The surface we looked at belongs to a bacterial DUF2489 domain-containing protein. It is mostly helical and rich in acidic side chains, with nonpolar patches between them, and the binder covering it was a nanobody. Every structure and binding effect here was predicted by computation, and none was measured.

Here is the target: MKMRHKEYIEKQRKRAANVAIGMLDGSIHYLEGAIELSSLRFEVGLPEDDKDFLAFTGVASEVDHLPIGAPRQYWSQEALYRHEPEIQQSIRWAKKISLSECKSIVARFNA

Here is the starting nanobody: EVQLVESGGGLVQPGGSLTLSCAASGFGVELFRTAWYRQAPGKKRELVAGISATGRIKYMDSVKGRFTISRDNAKNSVYLQMNSLRAEDTAVYYCATENPLLLGRRPSREEFDLWGQGTLVTVSS

Predicted starting complex, target first:
Amino acid sequence: MKMRHKEYIEKQRKRAANVAIGMLDGSIHYLEGAIELSSLRFEVGLPEDDKDFLAFTGVASEVDHLPIGAPRQYWSQEALYRHEPEIQQSIRWAKKISLSECKSIVARFNA
Amino acid sequence: EVQLVESGGGLVQPGGSLTLSCAASGFGVELFRTAWYRQAPGKKRELVAGISATGRIKYMDSVKGRFTISRDNAKNSVYLQMNSLRAEDTAVYYCATENPLLLGRRPSREEFDLWGQGTLVTVSS
């Protein structure tokens, strides 16, 4: 399967819009969504410096030390408990600096 | 198109002060970890101070209490205020960040990929 096939890019753009919608309405954990949008940056057929996706690259990098998503399964319950305040603080920070970019992705790819 | 440019280096007497500036272009400095490093002649480059996107700050032990890192998002810049300078602080000082264009392409082997040209600080009596 070719990574740059036009059909594949359109699928990845729809995925990005769906992830962003879920982040906005709360159906997707904001930091998990940010991590996914960061990796979708390479899949949506845009310049590497697209400002909307760069915002989520910054979020993903900042929270890479936290147990978010699948990595949580490798952490003890005590460690998860200790990190929960920082995770909640990071969600608030992430929304503050990226919510407009989240809305922009929806507008660009959900039409 | 992403770039860092340091300035503010110079010659200063022991006990003096300098402010170094790091201007970022092509990305928002508030989105990525940024740090100051220094390299004295014949020595390895070493971390001096760092600031994370959320504002967490760290310093090497020998500069704590003398140096202050800060960020001004409106000017898209990071600063290093250096007070009580000593001869041992003589070095080329570099600003570095995660390279926004390379981050997430593959497992990174380097913490910071984007570097400025360096600015020389000389502390001499």

Numbering runs sequentially along each chain, without an antibody scheme. Each round began from the baseline, meaning the best design so far.

## Round 1: T34M and R56K

Looking at T34M with R56K, the predicted binding verdict was favorable, and both entered the baseline. In CDR2, R56 had formed salt bridges with target E62 and E86, while lysine kept only E86. Position 34 in CDR1 made no steady contact either way, and binder P100 lost its backbone hydrogen bond to target R41. These contacts did not explain the gain.

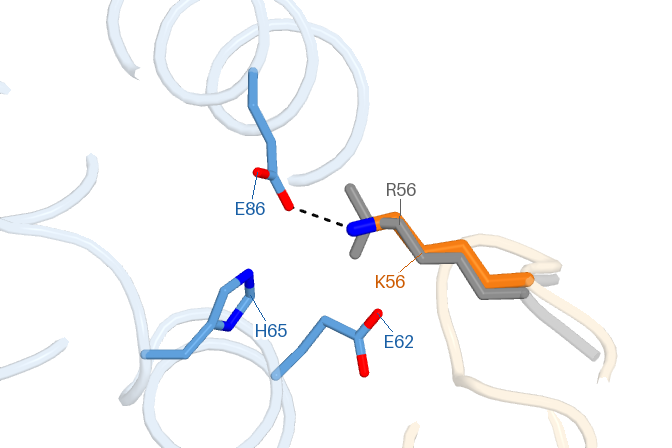
R56K beside target E62, H65 and E86, with the old side chain gray, the new one orange and target residues blue. Throughout, dashed lines are the polar contacts of just the one model drawn; the text goes by what most predictions agree on, which may be fewer bonds.

## Round 2: G26M and A53Y

According to the prediction, the G26M and A53Y variant bound far worse than the baseline. It could not be placed reliably. Binder G26 had only grazed target L54, whereas A53 sat against target E62 and W93. Tyrosine may have been too bulky there, though neither substitution was tested alone.

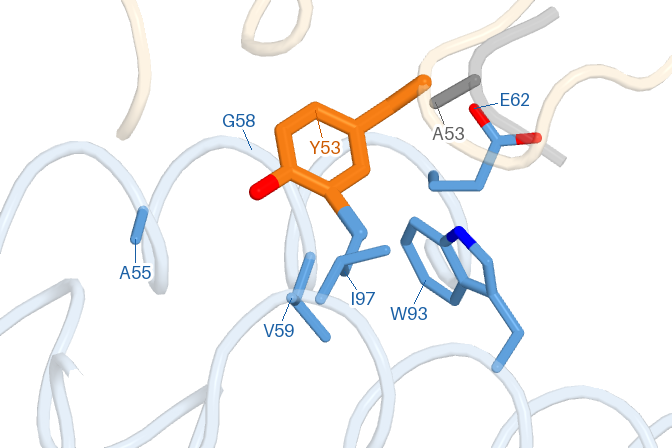
A53Y among target G58, E62, W93 and I97.

## Round 3: R33S and T54N

Here was the call for R33S with T54N: predicted binding was about flat, so the baseline stayed. Serine in CDR1 gave up arginine's hydrogen bonds to target S61 and salt bridge to D64. Asparagine in CDR2 traded a side-chain hydrogen bond to target E62 for one to Q89. One change may have offset the other.

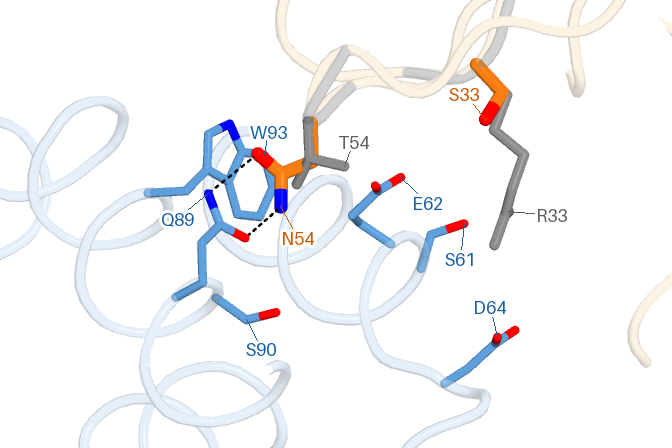
R33S and T54N with target S61, E62, D64, Q89 and W93.

## Round 4: G28L and L101S

With G28L and L101S, computed binding came out far weaker than for the baseline. No dependable pose emerged. Binder G28 had no lasting contact, but L101 in CDR3 had rested on target E48 and D49. Either losing that packing or replacing a flexible glycine could have been responsible.

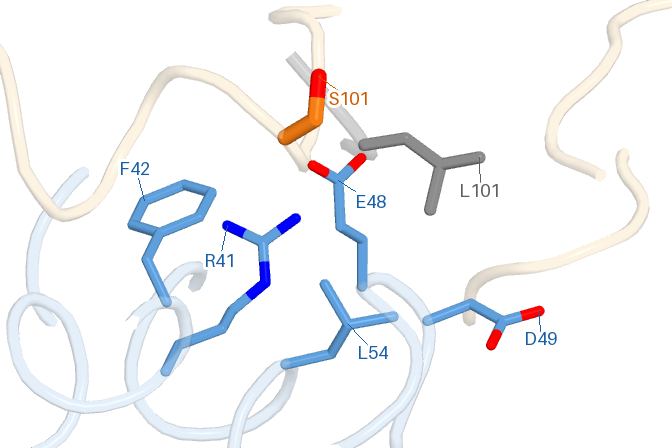
L101S near target R41, E48, D49 and L54.

## Round 5: L31S

The L31S variant's predicted engagement with the target faded sharply. Leucine in CDR1 had covered target A55 and I97, and with serine the nanobody found no convincing position. A small polar group probably could not cover that nonpolar patch.

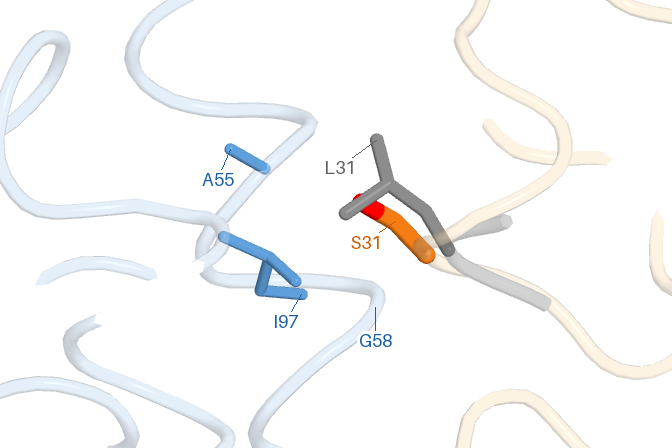
L31S facing target A55, G58 and I97.

## Round 6: A53H

Looking at A53H, the computed verdict was strongly unfavorable. Histidine still lay against target E62 and W93 and added a hydrogen bond to S90. But the nanobody shifted, position 53 lost its backbone hydrogen bonds, and binder S52 and T54 each lost one bond to target E62. As with tyrosine, the ring seemed too large.

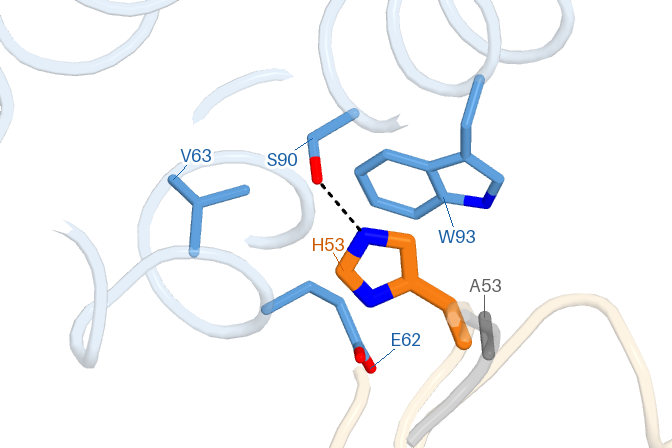
A53H with target E62, S90 and W93, the old binder laid onto the new pose.

## Round 7: L103S

According to the prediction, the L103S variant bound worse than the baseline. This CDR3 position kept its backbone hydrogen bond to target R41 but no longer leaned on T57, suggesting that leucine's nonpolar bulk contributed something of its own.

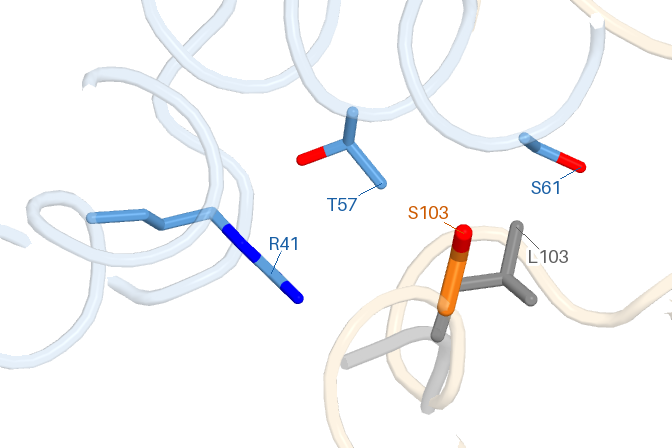
L103S beside target R41, T57 and S61.

## Round 8: L31F and L103D

Here was the call for L31F with L103D: predicted binding was far down. No trustworthy pose remained. Phenylalanine may have crowded target A55 and I97, while aspartate, replacing the leucine on target T57, brought negative charge toward an acidic surface. Their effects could not be separated.

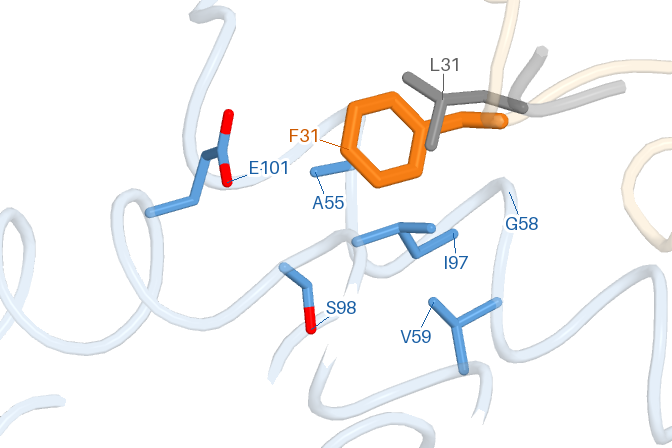
L31F among target A55, G58, V59 and I97.

## Round 9: D113R

With D113R, modelled binding came out stronger than for the baseline, and the substitution was carried forward. Neither residue at this CDR3 position touched the target steadily. Elsewhere, binder P100 regained its backbone hydrogen bond to target R41, and binder E98 lost its bond to target S61. Reversing the charge plausibly helped attract the acidic surface from a distance, or adjusted the loop.

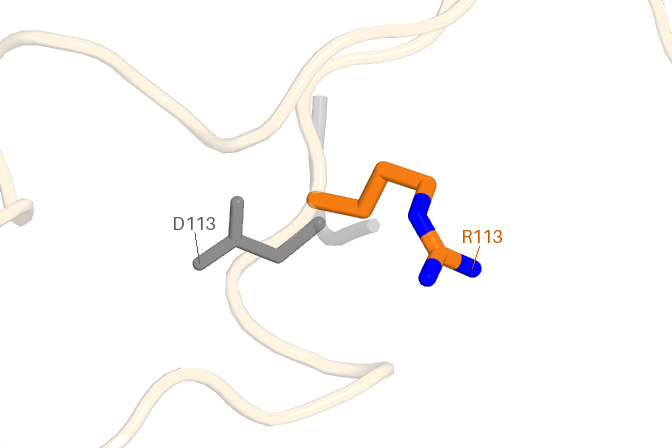
D113R, with no target residue close enough to draw.

## Round 10: K56Q

The K56Q variant's computed engagement fell far below that of the new baseline. Lysine had paired with target E86, whereas glutamine found no steady partner. Being shorter and neutral, it presumably lacked both the reach and the attraction.

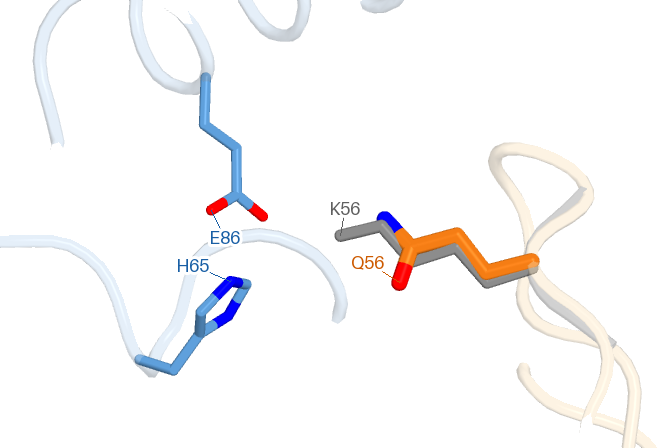
K56Q near target H65 and E86.

## Round 11: R33T

Looking at R33T, the predicted verdict was heavily unfavorable. Threonine hydrogen-bonded to target E62 in place of arginine's links to S61 and D64. The nanobody moved, and despite new contacts elsewhere, binder S52 and T54 lost their hydrogen bonds to target E62. Arginine may have helped align the loops, although serine had been tolerated alongside T54N.

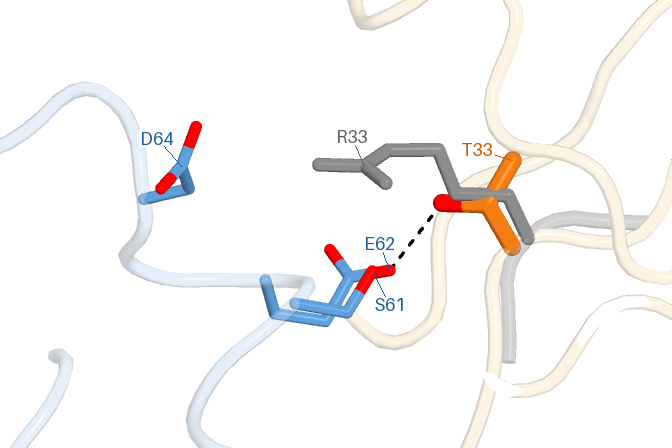
R33T beside target S61, E62 and D64.

## Round 12: P100R

According to the prediction, the P100R variant bound far worse than the baseline. Arginine in CDR3 reached target D64, but the pose changed. Binder positions 100 and 101 lost their backbone hydrogen bonds to target R41, and L101 left target E48 and D49. Proline had probably helped shape this loop.

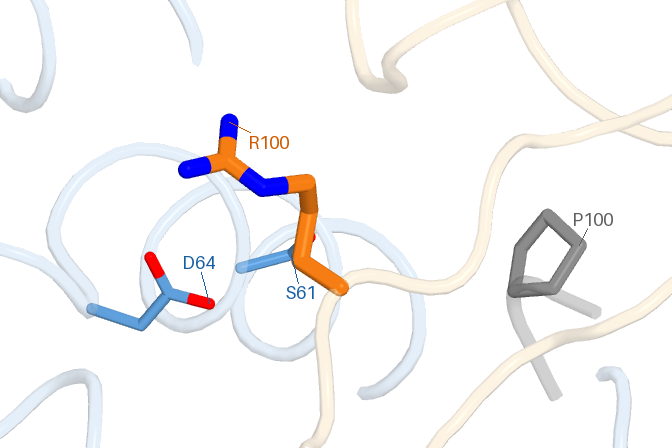
P100R with target S61 and D64, the old binder laid onto the new pose.

## Round 13: G104I

Here was the call for G104I: computed binding was down steeply. Glycine in CDR3 had only brushed target F42. Isoleucine settled against that ring, but binder R105 lost both its own contact there and its salt bridge to target E48. The new side chain apparently displaced a more useful neighbor.

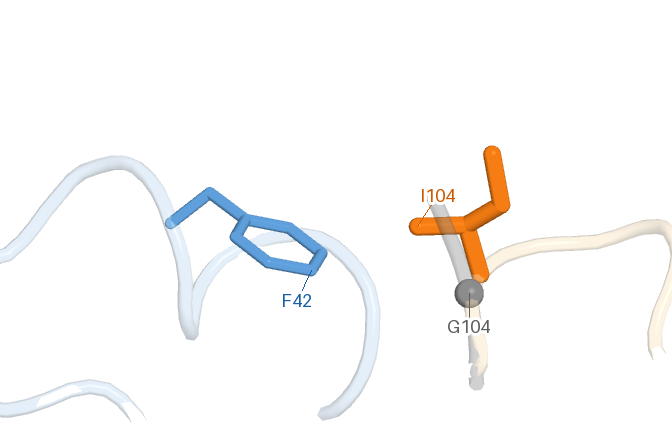
G104I beside target F42.

## Round 14: V29A and K56R

With V29A and K56R, predicted binding came out much weaker than for the baseline. The restored arginine bonded to target E62, and the salt bridge to E86 disappeared. That loss may have mattered, as with glutamine. Position 29 made no steady contact either way, but alanine could also have unsettled CDR1.

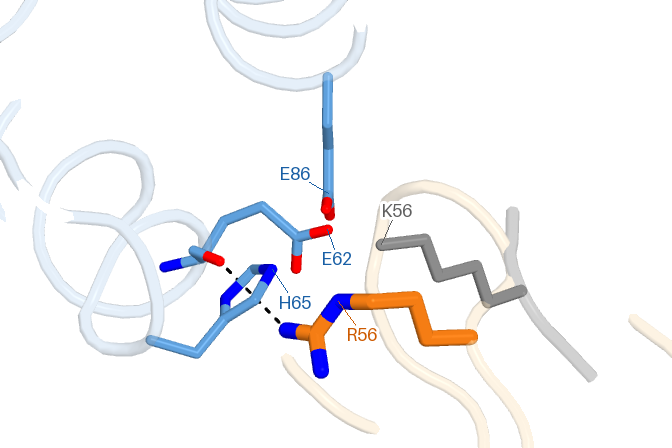
K56R with target E62, H65 and E86.

## Round 15: S52F and P100I

With S52F and P100I, modelled engagement with the target faded greatly. Isoleucine kept the backbone bond to target R41 and added contact with L54. Phenylalanine lay against target E62 but could not replace serine's hydrogen bond. Binder T54 also lost its bonds to that glutamate, and binder K56 its bridge to target E86. This pointed toward disruption of CDR2, without isolating either substitution.

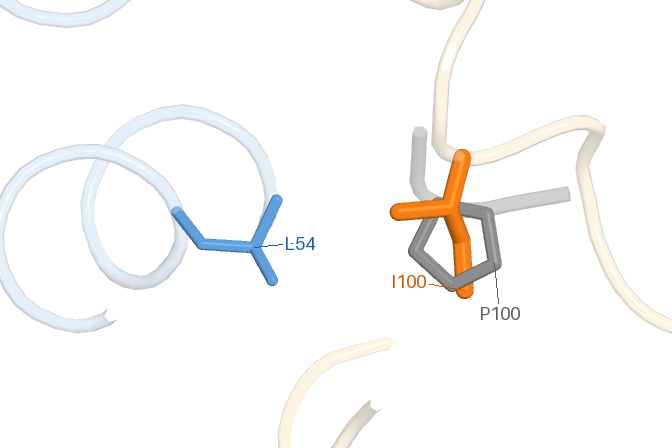
P100I beside target L54.

## Round 16: R33N

Looking at R33N, the computed verdict was strongly unfavorable. The variant had no reliable placement. Asparagine, short and uncharged, probably could not reproduce arginine's links to target S61 and D64, though the contacts left open why serine with T54N had fared better.

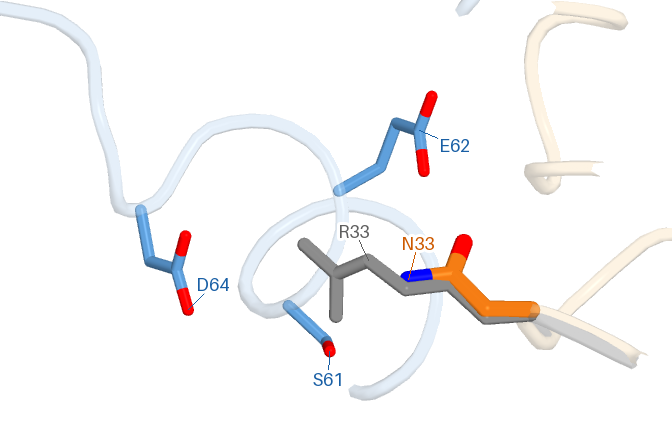
R33N with target S61, E62 and D64, the variant laid onto the earlier design's pose.

## What the predictions favor

The best design carried T34M, R56K and D113R. It was predicted to bind far better than the start, with moderate confidence in its interface.

Here is its sequence: EVQLVESGGGLVQPGGSLTLSCAASGFGVELFRMAWYRQAPGKKRELVAGISATGKIKYMDSVKGRFTISRDNAKNSVYLQMNSLRAEDTAVYYCATENPLLLGRRPSREEFRLWGQGTLVTVSS

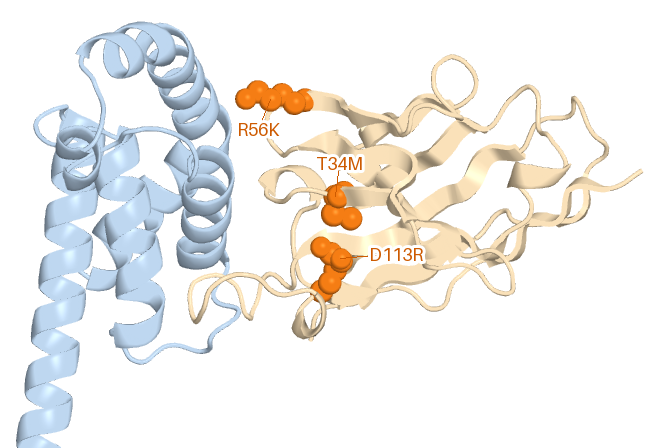
The final complex, with the target pale blue, the binder pale orange and the changed side chains as orange spheres.

In CDR1, the predictions favored leucine at 31 against target A55 and I97, and arginine at 33 reaching target S61 and D64. Binder F32 covered target T57 and G58 but was never varied.

In CDR2, they favored small residues around target E62 and W93: serine at 52, alanine at 53 and a hydrogen-bonding side chain at 54. Lysine at 56 supplied a positive partner for target E86.

In CDR3, they favored P100, L101 and L103 presenting their backbones to target R41, with both leucines adding packing, and glycine at 104 leaving room for R105 to meet target F42 and E48. Arginine was preferred to aspartate at 113, even without steady contact.

They disfavored rings at 52 or 53, bulk at 104, polar replacements for the contacting leucines, and loss of charge at 56, though some of that evidence came from paired substitutions. Positive charge did not help everywhere, as P100R showed, and a new contact seldom made up for disturbing established ones.